The starting design was a nanobody that sat against the helices and neighbouring loops of a DinB superfamily protein from Bacteroidota. All structures and binding outcomes described here were computed, and none was measured.

Target sequence: MKEPQRILELFEDLYNGEPWLDITLFGTLQNITAEAAAEKKYPNRNSIWEITNHLILWRLSVLDRVKGHVIESPETNYFYPIEDTSPKAWAKTIDNLEYSEKEWMEFLNGLPPKKLDDVYINNGLTNYEHIHGIIQHDAYHLGQIVLLSKHSY

Starting nanobody: EVQLQASGGGFVQPGGSLRLSCAASGYTISTLTMGWFRQAPGKEREFVSAIDSDDDGTTYYADSVKGRFTISRDNSKNTVYLQMNSLRAEDTATYYCAPVFIINGRVIYAFYSYWGQGTQVTVSS

Predicted structure:
Amino acid sequence: MKEPQRILELFEDLYNGEPWLDITLFGTLQNITAEAAAEKKYPNRNSIWEITNHLILWRLSVLDRVKGHVIESPETNYFYPIEDTSPKAWAKTIDNLEYSEKEWMEFLNGLPPKKLDDVYINNGLTNYEHIHGIIQHDAYHLGQIVLLSKHSY
Amino acid sequence: EVQLQASGGGFVQPGGSLRLSCAASGYTISTLTMGWFRQAPGKEREFVSAIDSDDDGTTYYADSVKGRFTISRDNSKNTVYLQMNSLRAEDTATYYCAPVFIINGRVIYAFYSYWGQGTQVTVSS
Repeated sequence: MKEPQRILELFEDLYNGEPWLDITLFGTLQNITAEAAAEKKYPNRNSIWEITNHLILWRLSVLDRVKGHVIESPETNYFYPIEDTSPKAWAKTIDNLEYSEKEWMEFLNGLPPKKLDDVYINNGLTNYEHIHGIIQHDAYHLGQIVLLSKHSY
Repeated sequence: EVQLQASGGGFVQPGGSLRLSCAASGYTISTLTMGWFRQAPGKEREFVSAIDSDDDGTTYYADSVKGRFTISRDNSKNTVYLQMNSLRAEDTATYYCAPVFIINGRVIYAFYSYWGQGTQVTVSS
């Protein structure tokens, strides 16, 4: 099995497959209502919805980086307040996350192994480091989403 | 592989009309927010219009084209359209389509990888 395919399986497993850590990003978010996603439980912390958009935008921008495009990091770090908190808007956010996953799976499935060593000019990191970084980023924020989704108090 | 083909450009006199098409092959765009952008020689690409993937297809327009341009989609043809009326010399540009990500009515990200070749619109007397 080629290395891009091994990475693809781990990437997809964390998203909606059988990850070692037993929970998935997509499965967790599907159980969260628009109201819960929009809730600001702590005044100086991002909501689940803000974190979800942050994940999507980093997935999209890093995908373009590993495809060879120079994409500037935004000063906002892709955190934006949520103005439309309707269930329809939340469903659209979930559709955007699914789209980001489809694009990543297509990219990894067609990626020649030697392209993993290509270097992004702005930060000196390889494609391998960026791709693994998205998996780490997904896991990191999945932990935050799980913590925020609990209603215990 | 995803390919976005923008077409329908051409030469037109001021006050005239054109309809641009953006068709996708090997890729379903019905679940995506799609945007039109334009670039005049020596200038940066600028946002023109976008249409959301929801049932009503919420639309967005740059101030410079509002009231003159209309974006629409036909999901059965996997195609997005830009109807351009009352064209002006300042509308002369190469027009591109791409998937976009919108938050609070603003385009936050446009997929760089899908810009394609675009279609030329030239407005001149």

With each chain numbered sequentially, the binder's CDR3 laid F101, I103, I108, Y109 and F111 across a largely hydrophobic surface that included target L57, L60, Y80 and Y99. Binder Y109, Y112 and S113 hydrogen-bonded to target D64. CDR1 rested on target Y99 and E103, while CDR2 reached target K88 and K92. Each mutant was made from, and compared with, the best design so far, called the reference.

F111->M was expected to improve binding, and the mutant became the reference. The phenylalanine had rested against target L60 and Y99, whereas methionine kept only L60. A flexible chain may have fitted more easily than a rigid ring, but the contacts alone did not explain the gain.

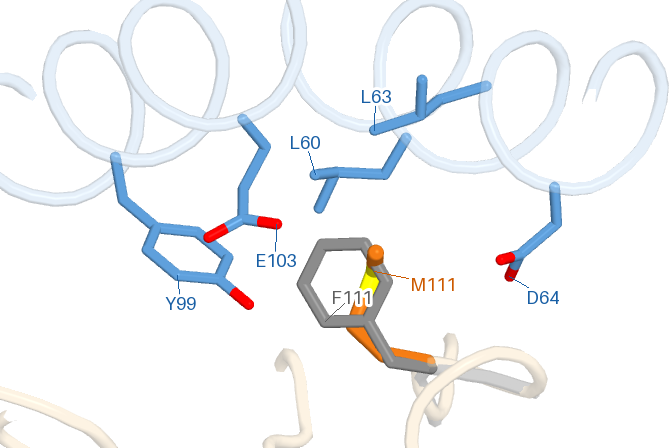
F111->M near target L60 and Y99, with the old side chain in gray, the new in orange and target residues in blue. In every panel, a dashed line is a polar contact in that particular model; the description keeps to bonds found in a majority of the models.

S113->N, in CDR3, appeared to leave predicted affinity lower. Serine had hydrogen-bonded to target D64 through both backbone and side chain. Asparagine instead leaned on target K67 and bonded to H69, apparently a poor exchange for a short hydroxyl beside the carboxylate.

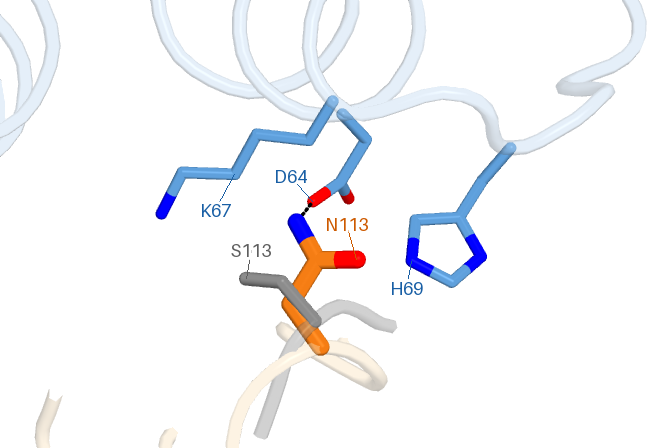
S113->N with target D64, K67 and H69.

Y109->P likely made the modelled binder neither tighter nor looser than the reference, and tyrosine stayed. Its packing against target L60 and S61 and its hydrogen bond to D64 vanished, and proline found no lasting partner. New contacts elsewhere, including binder D54 pairing with target K88 and binder R106 lying against target Y80, may have compensated.

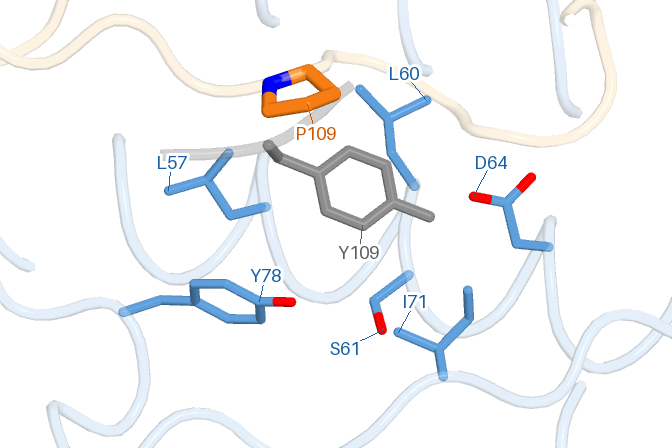
Y109->P with target L60, S61 and D64.

Set against the reference, Y109->Q was computed to be far worse. Glutamine only grazed target L57, D64 and Y78, and the backbones of binder Y112 and S113 lost their hydrogen bonds to D64. The damage thus seemed to spread along the loop.

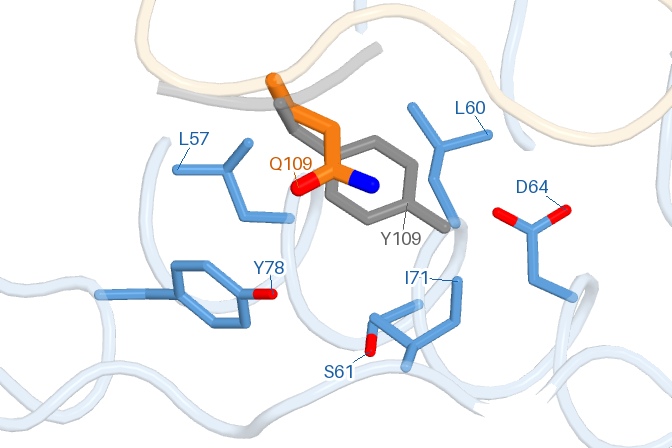
Y109->Q with target L57, D64 and Y78.

Y109->W was expected to weaken binding greatly. Tryptophan lay against target L57, L60 and D64 but did not reproduce tyrosine's hydrogen bond. Since proline had also given up that bond at no net cost, the bulk of the indole was a plausible part of the problem.

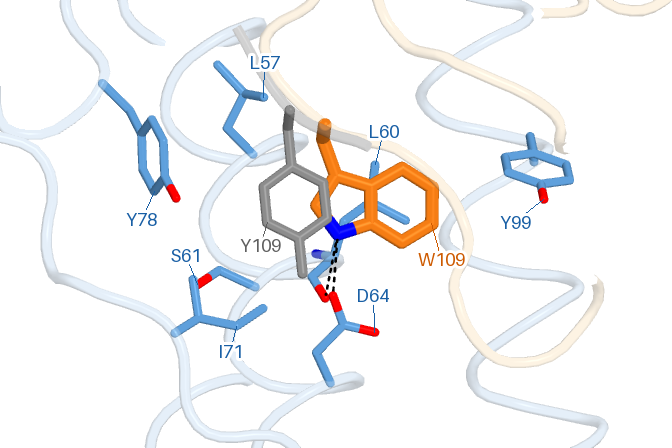
Y109->W with target L57, L60 and D64.

D54->N, in CDR2, seemed to leave predicted affinity where it was and was not kept. Aspartate and asparagine both merely brushed target K88, which suggested that the negative charge contributed little at this edge of the interface.

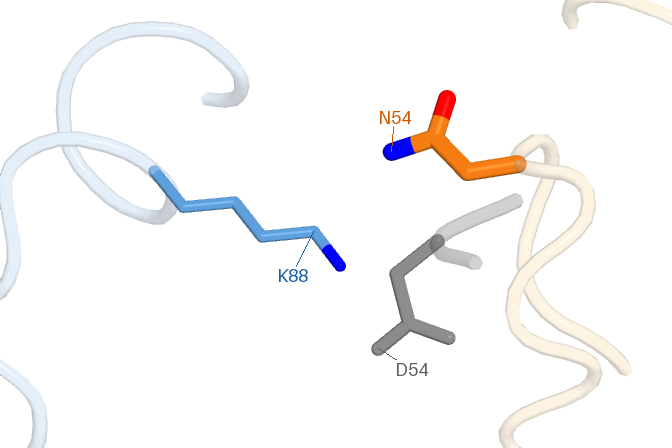
D54->N with target K88.

I103->P was predicted to make a far looser binder. Isoleucine had nestled against target N53 and Y80, which proline scarcely reached, and neighbouring binder N104 lost its hydrogen bond to the backbone of target E83. Proline's ring restricts the main chain, so it may have disturbed the loop's shape as well as its packing.

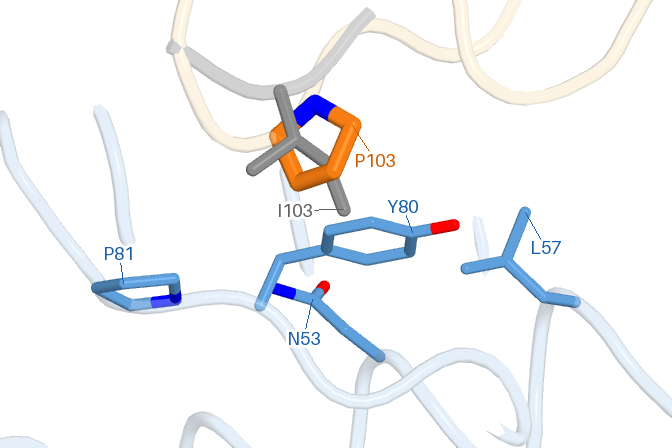
I103->P with target N53, Y80 and P81.

In the computed comparison, L32->N came out about equal to the reference, which stood. Both side chains at this CDR1 position lay against target Y99. A polar group of similar size could apparently cover the ring about as well as leucine.

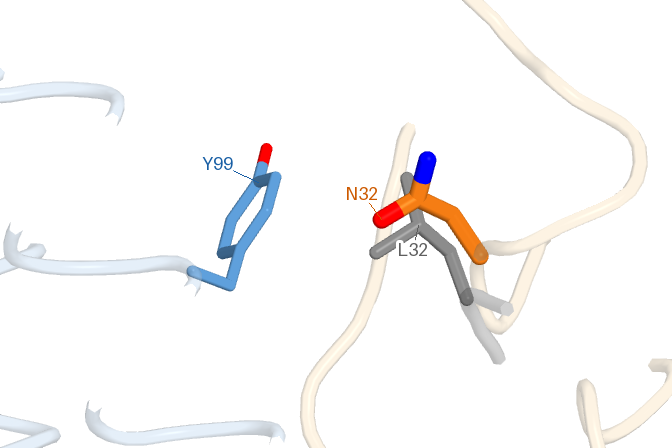
L32->N with target Y99.

Y112->S was expected to strengthen binding and joined M111 in the reference. Serine retained the backbone hydrogen bond to target D64 and the contact with H69, while giving up the ring's packing against D64 and I71. No new contact accounted for the gain, though a smaller residue may have let this stretch of CDR3 settle more comfortably.

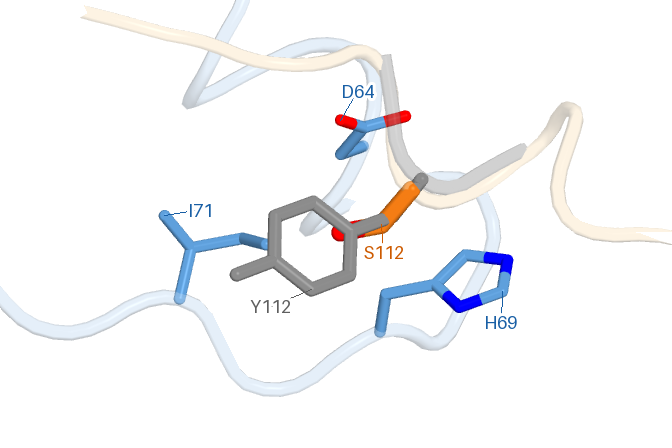
Y112->S with target D64, H69 and I71.

Y114->F appeared to leave modelled affinity unchanged and was not carried forward. The tyrosine, at the end of CDR3, had touched target E103 and hydrogen-bonded to it, whereas phenylalanine only skimmed Y99 and E103. The hydroxyl's bond therefore seemed to be worth little.

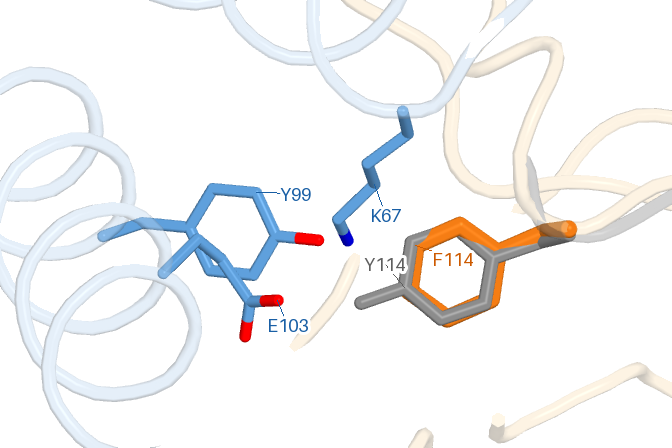
Y114->F with target Y99 and E103.

S113->L likely made the modelled binder far looser than the reference. Leucine made neither the backbone nor the side-chain hydrogen bond to target D64. Binder S112 also lost its backbone bond to that residue, and binder Y27 its bond to target E103. Together with the asparagine mutant, this suggested that larger side chains, polar or not, fitted poorly here.

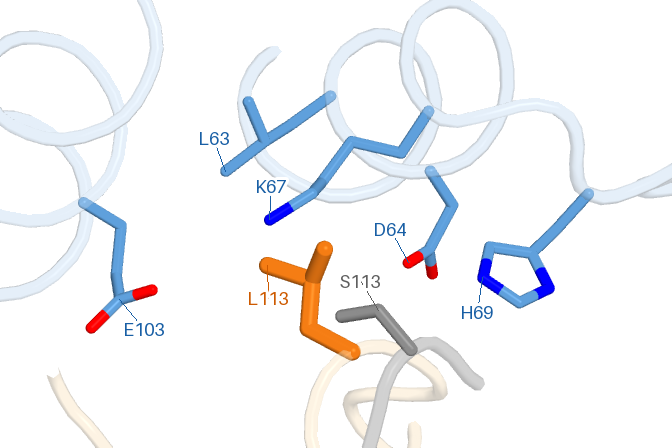
S113->L with target D64, K67 and H69.

Measured by prediction alone, D56->N was roughly equivalent to the reference, and aspartate remained. The edit removed a salt bridge between CDR2 and target K88 and left no persistent contact. Ion pairs open to water often add little net stability, which may have been the case here.

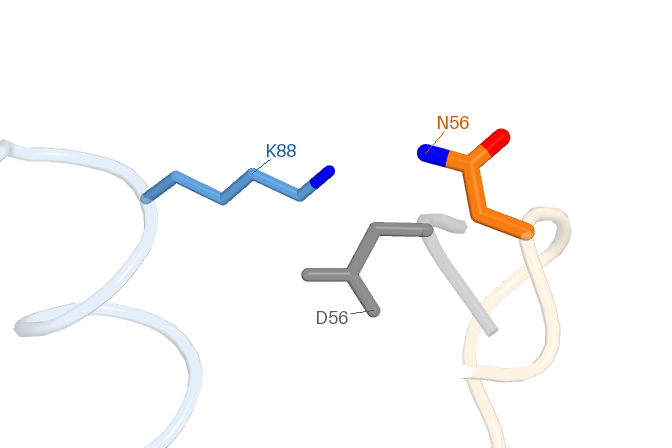
D56->N with target K88.

Y114->D was expected to improve binding and entered the reference alongside M111 and S112. Aspartate abandoned target E103 and formed a salt bridge with target K67. Binder framework residue V2 also came to rest on target Y99 and K102, with a backbone hydrogen bond to E106. These gains apparently outweighed the loss of binder Y27's bond to target E103 and some packing by binder F101 and I108. Since phenylalanine had changed little, the new charge was the likelier cause than removal of the hydroxyl.

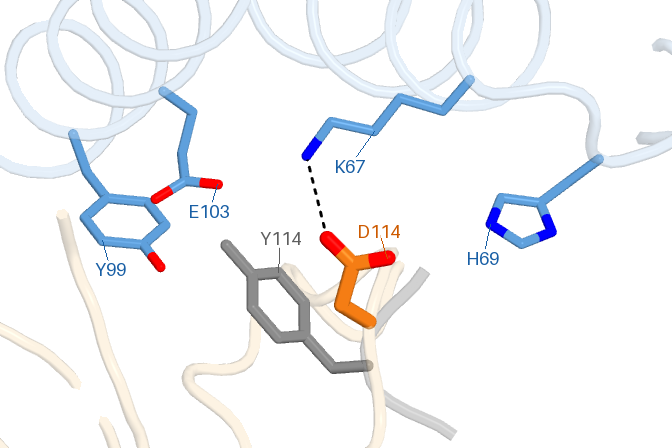
Y114->D with target K67, Y99 and E103.

Y109->M seemed to leave predicted affinity level with the new reference and was not adopted. Methionine preserved the packing against target L57, L60 and Y78, but not the contact with S61 or the hydrogen bond to D64. That bond again looked dispensable, here with a flexible nonpolar chain covering the patch.

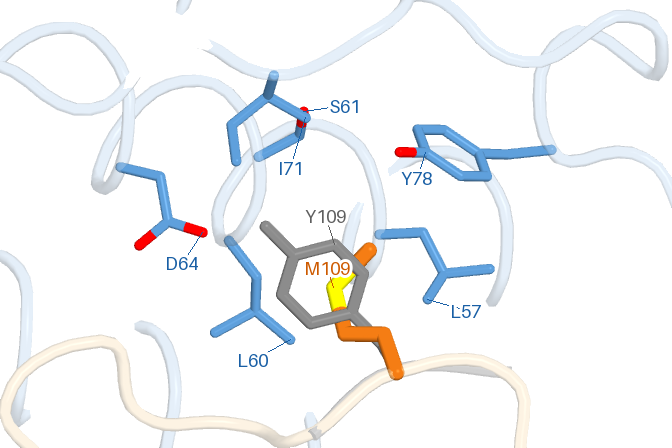
Y109->M with target L57, L60 and Y78.

Y109->Q, set this time against the reference carrying S112 and D114, was computed to be worse. Of tyrosine's contacts, glutamine kept only target L57, and binder S113 lost its bond to target K67 while bonding differently to H69. The contrast with similarly sized methionine suggested that a polar amide suited this leucine-lined surface poorly.

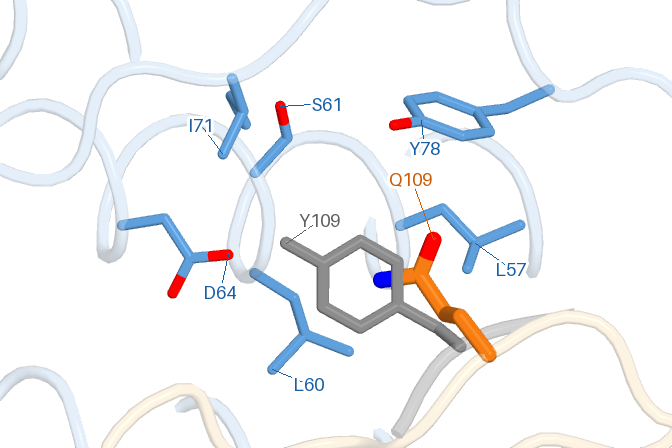
Y109->Q with target L57, L60, D64 and Y78.

S53->T was predicted to make a much looser binder. The CDR2 serine had only glancing contact with target K92, threonine held no stable contact, and binder Y109 lost its packing against target Y78. The added methyl group may have shifted CDR2, but these small changes did not explain so large a penalty.

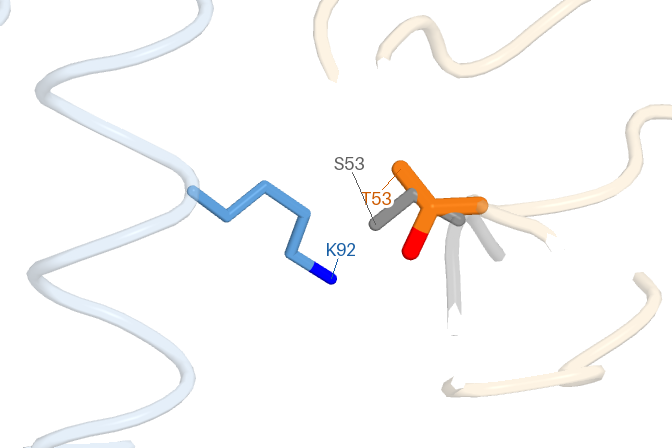
S53->T with target K92.

The best design overall was F111->M + Y112->S + Y114->D. It was predicted to bind far better than the starting nanobody, and its interface was modelled with confidence.

Final nanobody: EVQLQASGGGFVQPGGSLRLSCAASGYTISTLTMGWFRQAPGKEREFVSAIDSDDDGTTYYADSVKGRFTISRDNSKNTVYLQMNSLRAEDTATYYCAPVFIINGRVIYAMSSDWGQGTQVTVSS

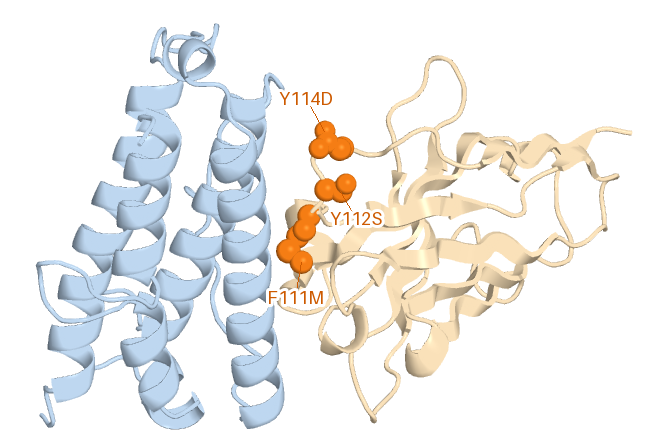
The final complex, with the target in pale blue, the binder in pale orange and the side chains of F111->M + Y112->S + Y114->D as orange spheres.

Against this target, the predictions favored a CDR3 with a hydrophobic core followed by small polar residues. Binder F101, I103, I108, Y109 and M111 covered the surface around target L57, L60, Y80 and Y99, while binder N104 held the backbone of target P81 and E83 and binder D52 paired with target K92. On the binder, methionine was preferred to phenylalanine at 111, and tyrosine, methionine and even proline served about equally at 109. The end of the loop did best with serine at 112 and 113, beside target D64, K67 and H69, and with aspartate at 114 facing K67. Binder positions 32, 54 and 56 tolerated asparagine without benefit. The predictions argued against glutamine or tryptophan at 109, proline at 103, larger residues at 113 and threonine at 53.